Client: Which surface of the target does this nanobody cover? The target is a stress-response A/B barrel domain-containing protein from commelinids.

Target sequence: MAGIKHLVMAKFKEGAPVEQLVLDLKKLASEMDIVKSFEWGEDVMKDERYNHGFTHVFILTFDSTEDVAEYMKHPGHVEYGKKFRAAVEKILAVDFPVVVEKTAIA

Starting nanobody: EVQLVESGGGLVQPGGSLRLSCAASGFTSRYYTSGWFRQAPGQEREFVAAIKWYSSSTDYSDSAEGRFTISRDNAKNTVYLQMNSLKPEDTGVYFCARELYDIFGFPEDVWGQGTQVTVSS

Backbone model:
Amino acid sequence: MAGIKHLVMAKFKEGAPVEQLVLDLKKLASEMDIVKSFEWGEDVMKDERYNHGFTHVFILTFDSTEDVAEYMKHPGHVEYGKKFRAAVEKILAVDFPVVVEKTAIA
Amino acid sequence: EVQLVESGGGLVQPGGSLRLSCAASGFTSRYYTSGWFRQAPGQEREFVAAIKWYSSSTDYSDSAEGRFTISRDNAKNTVYLQMNSLKPEDTGVYFCARELYDIFGFPEDVWGQGTQVTVSS
Repeated sequence: MAGIKHLVMAKFKEGAPVEQLVLDLKKLASEMDIVKSFEWGEDVMKDERYNHGFTHVFILTFDSTEDVAEYMKHPGHVEYGKKFRAAVEKILAVDFPVVVEKTAIA
Repeated sequence: EVQLVESGGGLVQPGGSLRLSCAASGFTSRYYTSGWFRQAPGQEREFVAAIKWYSSSTDYSDSAEGRFTISRDNAKNTVYLQMNSLKPEDTGVYFCARELYDIFGFPEDVWGQGTQVTVSS
């Protein structure tokens, strides 16, 4: 059974409380067993020709599309989504099954 | 804009069968639940059946279970309700609905206009 990555890229509005939004998402993810991992980062290349203005990337991992759907409608996520939507200028999101082509060497 | 169009209603004798169709047009989320509801004259709209795209899980009202089957054809963006062993109390307007979720988790409900089902001798 392939895992699912839920990838979100964002550009935030000027003055948005980005640090708090990240902390809130970390807390939400930690409270939901269906979220198998949460990773995030800020773009370090900063080449606007290729990053299209996006500054932050958030990646959540789920076991299935069913678990993604449960996350989407979870009341905690719905409440978080209101804050996130108010803060973003633009967003890109994709969900994809993971294909691992090179595994770590033990 | 998502639009839902029901079809397949009509007049049928008790014990008969009908197959309702709900065709969706326009953009729609892949994370949705489709459902059928019905409303008899003077009554509140009541749940009949639902199907989740993402898990194929189905749910039925007590009155529908065993007699009705909800299914989907993703290629046609269409959800069906097969109604067997119809009874006069199944008479009403049948509405198709979709509950859509965006990436923020906000639900958006879309309803069709309804199709009349009449079960009468």

Consultant: The modelled site spans a helical stretch from T65 to R85, plus strand residues I91, A93 and D95. Every structure here is predicted, and every binding outcome is computed from those structures rather than measured. Numbering runs sequentially along each chain, without an antibody scheme. Each variant is built on, and compared with, the best design so far, the incumbent.

Client: What comes of changing the binder's CDR3 with D to Q at position 102 and F to I at position 106?

Consultant: Predicted affinity is lower. The loop loses a charge and an aromatic ring, but neither this variant nor the start docks reliably, so contacts cannot explain the result.

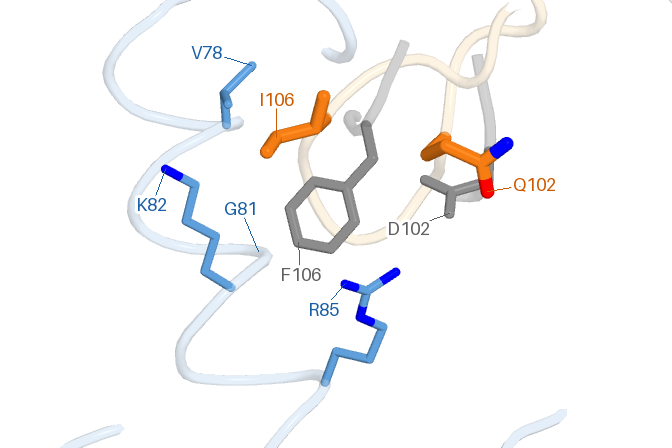
D to Q at position 102 and F to I at position 106, old side chains gray and new orange, with target V78, G81, K82 and R85 in blue. Dashes in these pictures mark polar contacts in a single prediction; the discussion ignores those that don't recur across predictions.

Client: And Y to D at position 101 with F to E at position 104?

Consultant: Predicted binding is reduced. Two CDR3 aromatics become acids, which may be harder to bury, though the binder's placement remains uncertain.

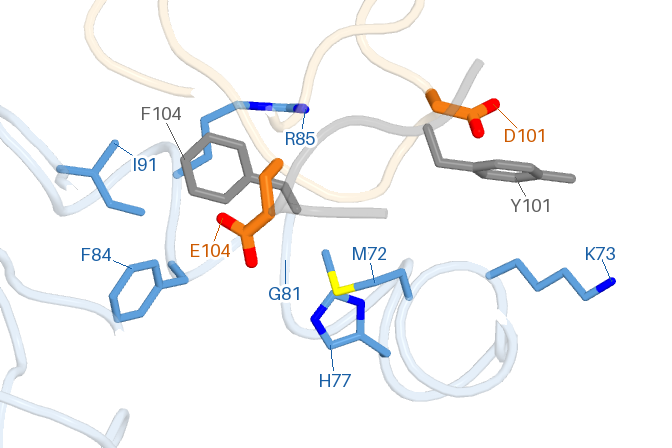
Y to D at position 101 and F to E at position 104, with target K73, F84, R85 and I91.

Client: What about I to D at position 103 with F to W at position 104?

Consultant: By the model, this is less likely to bind. CDR3 gains a charge and a larger ring, with no dependable interface to show which matters.

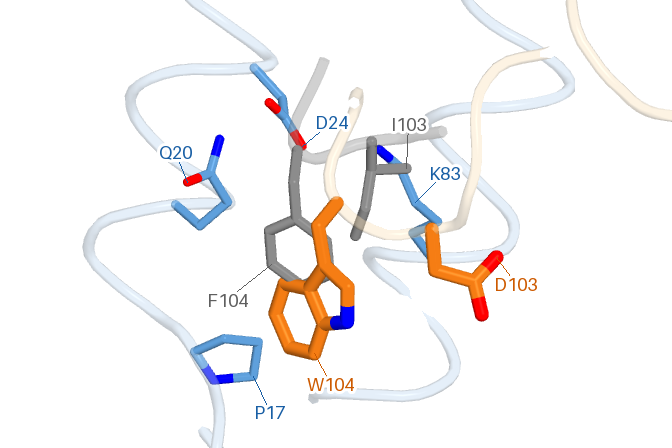
I to D at position 103 and F to W at position 104, with target P17, Q20, D24 and K83, the old binder overlaid on the new pose.

Client: Y to R at position 54, together with F to N at position 104?

Consultant: Predicted affinity falls. CDR2 and CDR3 each trade an aromatic for a more polar residue, and the docking stays unresolved.

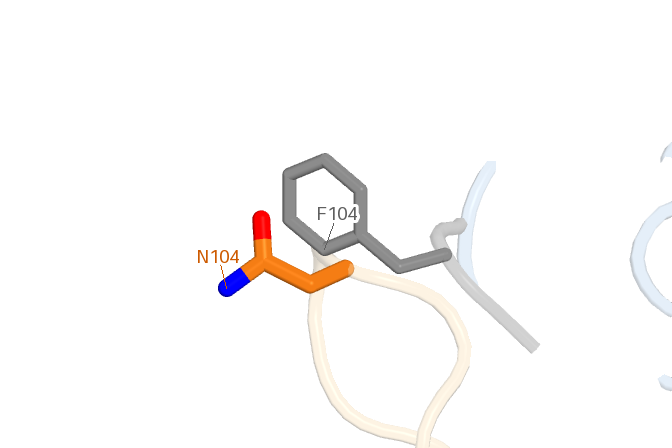
F to N at position 104, the old binder overlaid on the new pose.

Client: How about F to V at position 104 with G to Y at position 105?

Consultant: The pair reduces predicted binding. Replacing glycine may restrict how CDR3 bends, but there is no trustworthy complex to check that against.

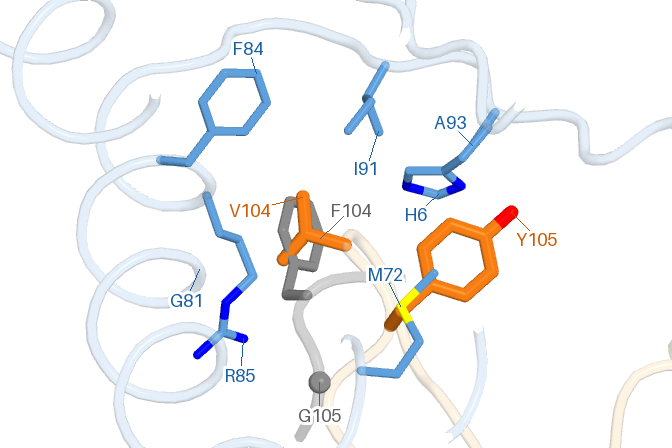
F to V at position 104 and G to Y at position 105, with target M72, F84, R85 and I91.

Client: And D to I at position 102 alone?

Consultant: Modelled affinity is lower, and the placement is still unclear. Both variants that remove this CDR3 aspartate fare worse, so it may help shape the loop.

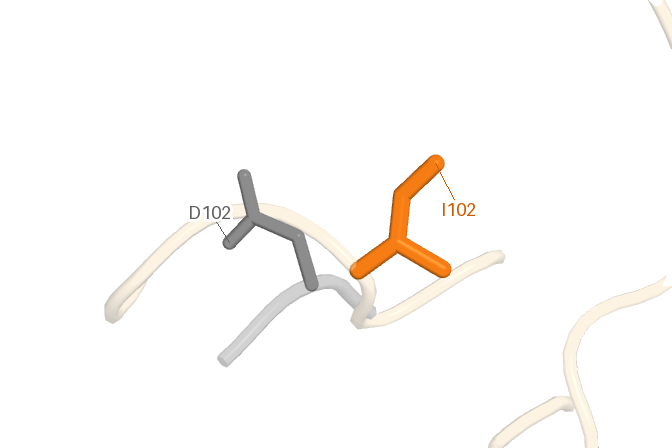
D to I at position 102, the old binder overlaid on the new pose.

Client: In CDR1, what does R to I at position 30 do?

Consultant: Predicted binding is improved, and this becomes the incumbent. The previously unsettled binder now takes a defined position, with its I30 against target T65. A compact hydrophobic side chain plausibly suits threonine's methyl group better than a long, charged arginine does.

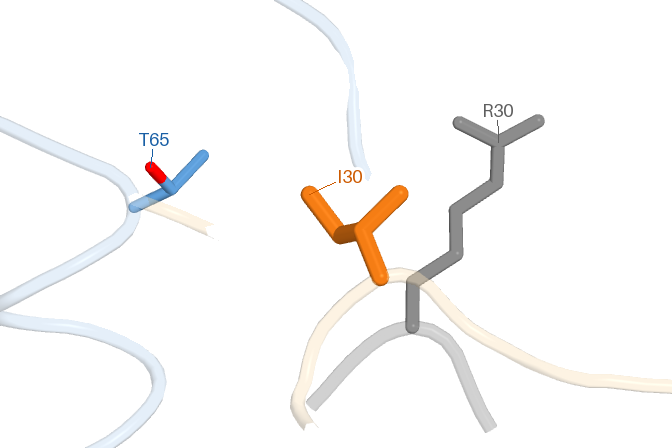
R to I at position 30, with target T65.

Client: What about I to L at position 30 with Y to V at position 31?

Consultant: Predicted affinity is far lower, and the defined placement disappears. In the incumbent, I30 meets target T65, while binder Y31 lies against target T65, V68, A69, M72 and D95, hydrogen bonding to that aspartate. Valine lacks the reach and the hydroxyl, although leucine may share the blame.

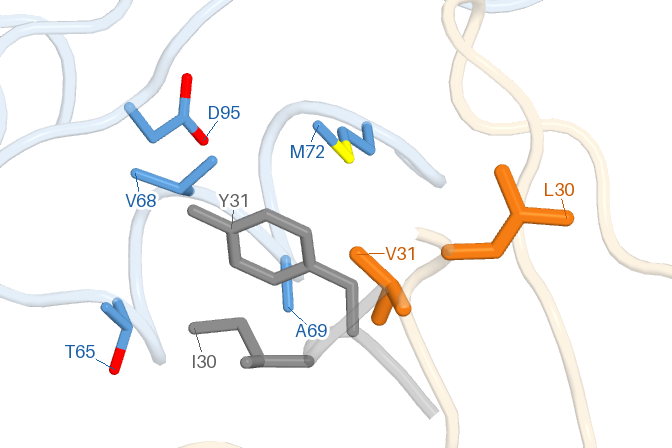
I to L at position 30 and Y to V at position 31, overlaid on the earlier pose, with target T65, M72 and D95.

Client: Y to H at position 54, plus G to N at position 105?

Consultant: The model finds this much less likely to bind. Binder Y54 rests on target T65, E66 and A69, with a backbone hydrogen bond to T65, while binder G105 only grazes target M72, H77 and V78. The variant has no reliable fit; histidine may cover less of the helix, or asparagine may crowd CDR3.

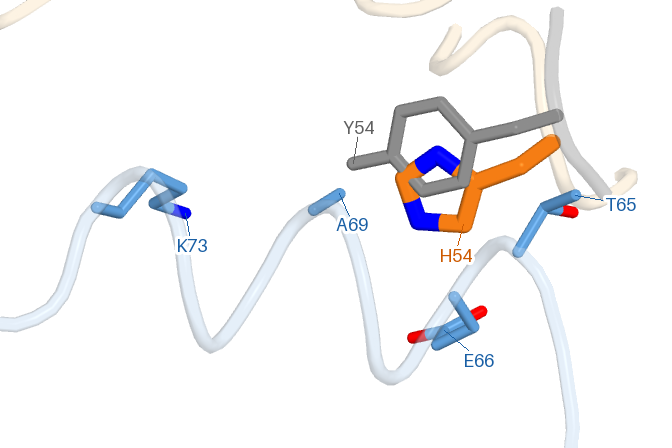
Y to H at position 54, with target T65, E66, A69 and K73.

Client: How does Y to R at position 31 fare?

Consultant: Predicted binding is sharply reduced, and docking becomes uncertain. Arginine could in principle pair with target D95, but it probably replaces the ring poorly against nonpolar V68, A69 and M72.

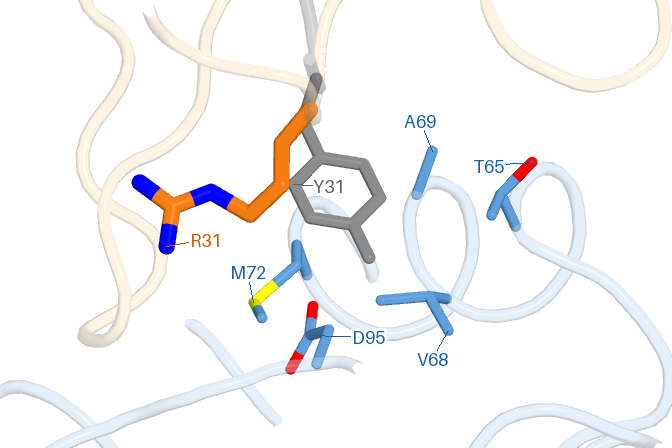
Y to R at position 31, with target V68, A69, M72 and D95.

Client: And F to Q at both positions 104 and 106?

Consultant: Expected affinity is lower. Binder F104 sits against target G81, F84, R85 and I91, and binder F106 against target V78, K82 and R85. The glutamines yield no convincing complex. This patch seems to prefer rings, which can cover both hydrophobic residues and the carbon stems of lysine and arginine.

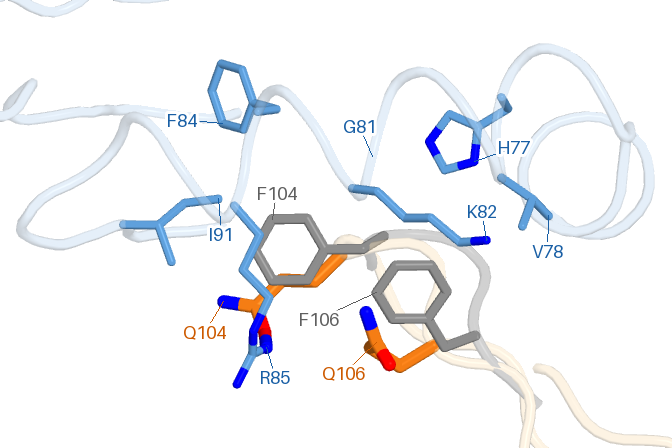
F to Q at positions 104 and 106, with target V78, K82, F84, R85 and I91.

Client: What happens with Y to W at position 31?

Consultant: Predicted affinity is much lower, with no settled placement. An aromatic ring alone appears insufficient: tryptophan is bulkier and lacks the hydroxyl that tyrosine can offer target D95.

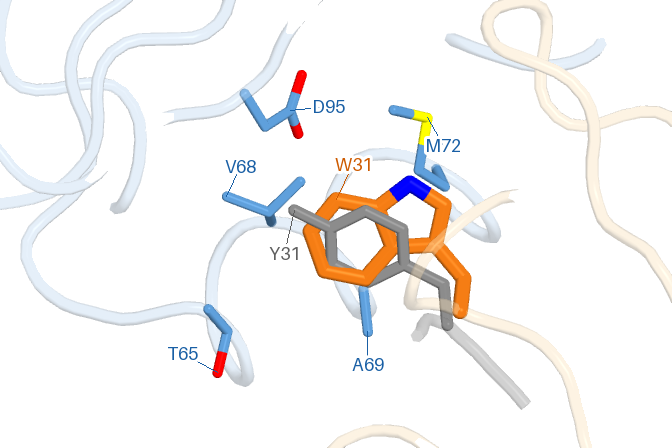
Y to W at position 31, with target V68, A69, M72 and D95.

Client: Y to E at position 101, combined with F to Q at position 104?

Consultant: Modelled binding is greatly reduced. The incumbent's Y101 leans on target K73, and its F104 spans helix and strand. Glutamate might attract that lysine, but no dependable arrangement emerges. Losing two rings probably costs too much packing.

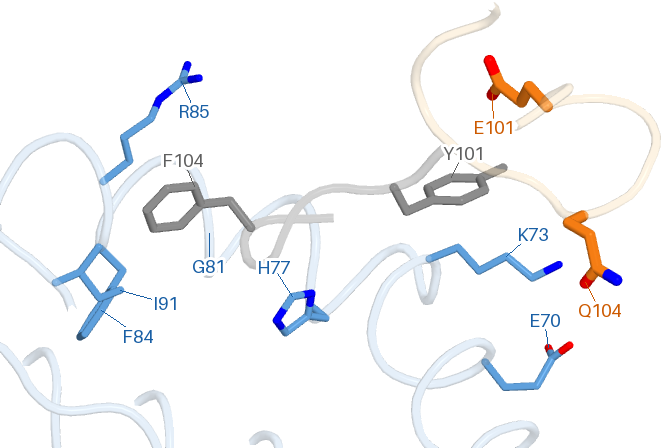
Y to E at position 101 and F to Q at position 104, overlaid on the earlier pose, with target K73, F84, R85 and I91.

Client: What about I to Y at position 103?

Consultant: It is less likely to bind, by the model. Binder I103 touches target I91 and A93 and makes a backbone hydrogen bond to target H77. With tyrosine the docking is doubtful, suggesting that this strand surface suits a smaller aliphatic residue.

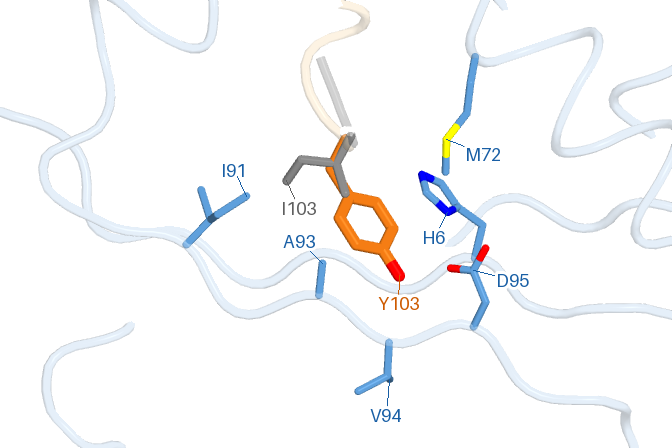
I to Y at position 103, with target H6, I91, A93 and D95.

Client: And K to Y at position 52 with Y to Q at position 101?

Consultant: Predicted affinity drops. Binder K52 forms a salt bridge with target E66, which tyrosine cannot keep, and glutamine removes the ring beside target K73. The variant cannot be placed reliably, and either loss could be responsible.

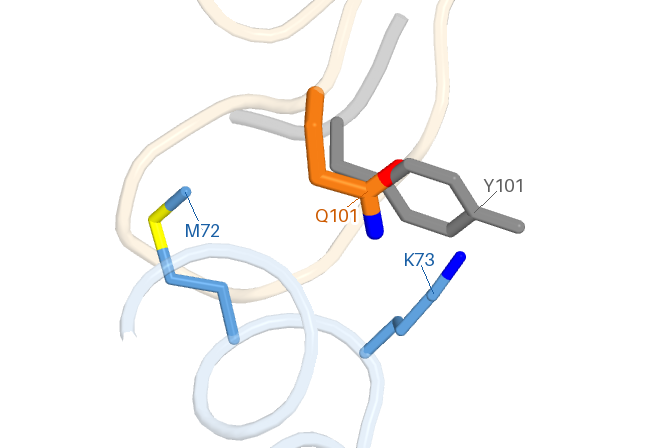
Y to Q at position 101, with target M72 and K73.

Client: How about L to I at position 100 with E to S at position 108?

Consultant: Predicted affinity is higher, so both join I30 in the incumbent. Neither CDR3 position touches the target consistently, before or after, so contacts do not explain the gain. Altered branching or the lost charge might favor a useful loop shape.

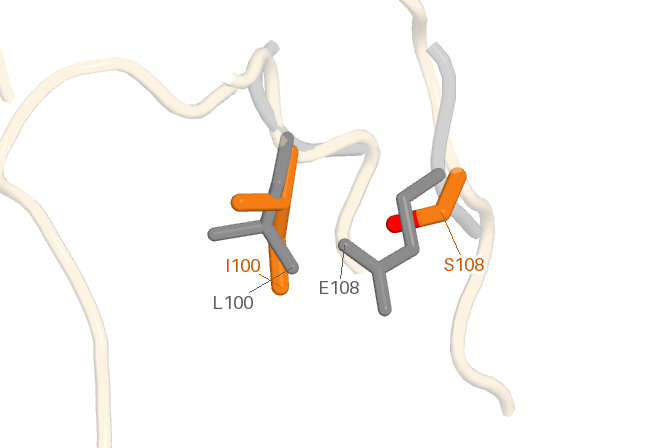
L to I at position 100 and E to S at position 108.

Client: What does Y to N at position 31 give?

Consultant: A large reduction in predicted binding, with no secure docking. Asparagine can form hydrogen bonds, but it is probably too short to cover target V68, A69 and M72 and reach D95 as tyrosine does.

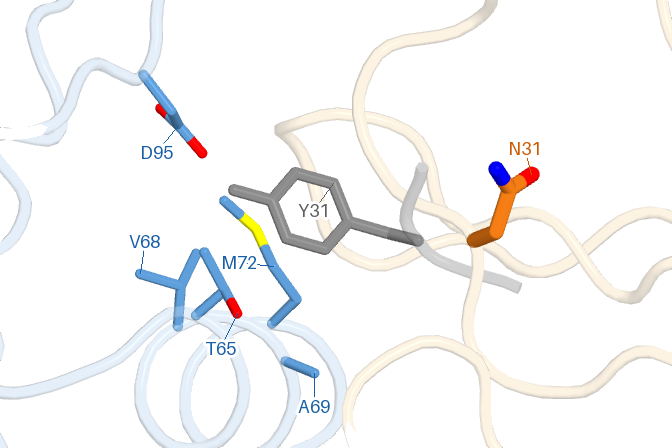
Y to N at position 31, with target V68, A69, M72 and D95.

Client: T to V at position 33, along with W to G at position 53?

Consultant: Predicted binding is greatly improved, and both substitutions are carried forward. Neither the old nor the new residues make lasting target contact, so the effect is presumably indirect. Valine replaces a hydroxyl with a methyl in CDR1, and glycine removes a bulky ring from CDR2. Either might help the binder's nearby Y31 or Y54 settle.

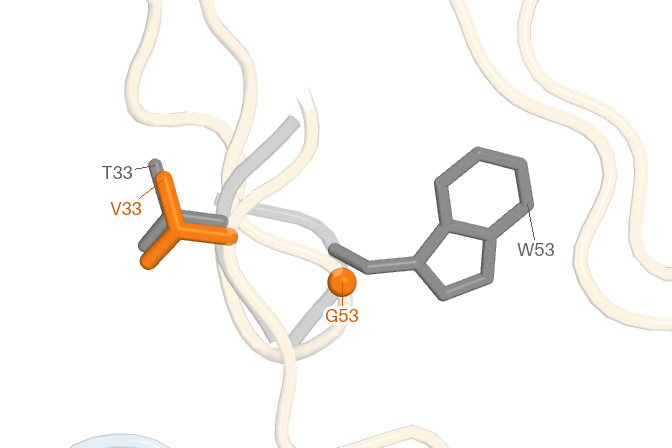
T to V at position 33 and W to G at position 53.

Client: And K to R at position 52 with I to Y at position 103?

Consultant: By the model, this is far less likely to bind. In this incumbent K52 merely brushes target E66, and arginine holds no consistent contact. At binder position 103, isoleucine meets target I91 and A93, whereas tyrosine meets H6, A93 and D95. Leaving I91 or crowding D95 may hurt, which fits tyrosine's earlier loss, but arginine could also contribute.

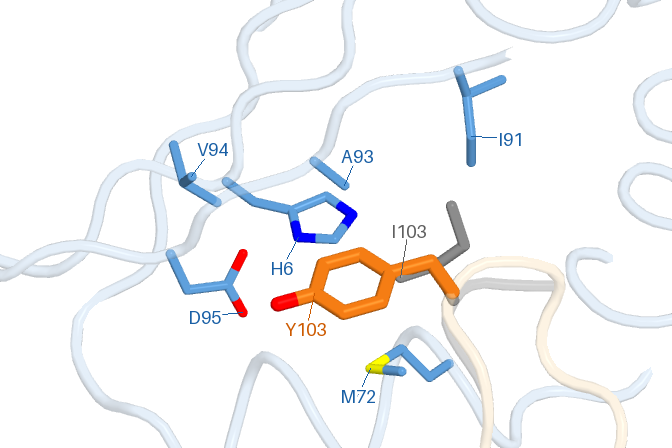
I to Y at position 103, with target H6, I91, A93 and D95.

Client: Which design is best overall?

Consultant: The one combining R to I at position 30, T to V at position 33, W to G at position 53, L to I at position 100 and E to S at position 108. Its predicted affinity is far higher than the start's, and its interface is modelled with confidence.

Final nanobody: EVQLVESGGGLVQPGGSLRLSCAASGFTSIYYVSGWFRQAPGQEREFVAAIKGYSSSTDYSDSAEGRFTISRDNAKNTVYLQMNSLKPEDTGVYFCAREIYDIFGFPSDVWGQGTQVTVSS

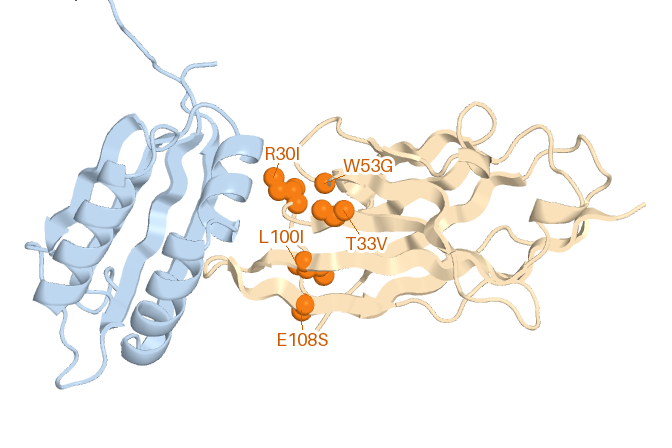
The whole final complex, target pale blue and binder pale orange, with side chains that differ from the start as orange spheres.

Client: So what does this target want from a binder?

Consultant: The predictions favor aromatic and aliphatic side chains across its helices and adjoining strand. In CDR1, that means isoleucine at position 30 against target T65, and tyrosine at 31 covering the helix and hydrogen bonding to target D95. In CDR2, Y54 lies on target T65, E66 and A69, with a backbone hydrogen bond to T65 and another hydrogen bond to K73, while binder S55 meets E66. In CDR3, Y101 rests on target K73, a compact I103 fits target I91 and A93, and phenylalanines at 104 and 106 cover target V78, G81, K82, F84, R85 and I91.

The predictions disfavor replacing the binder's Y31, putting tyrosine at 103, or trading the contacting rings for polar residues, though outside position 31 those rings are only changed in paired substitutions. They also reward changes beside the contacting residues: V33 with G53, and I100 with S108, each supported as a pair.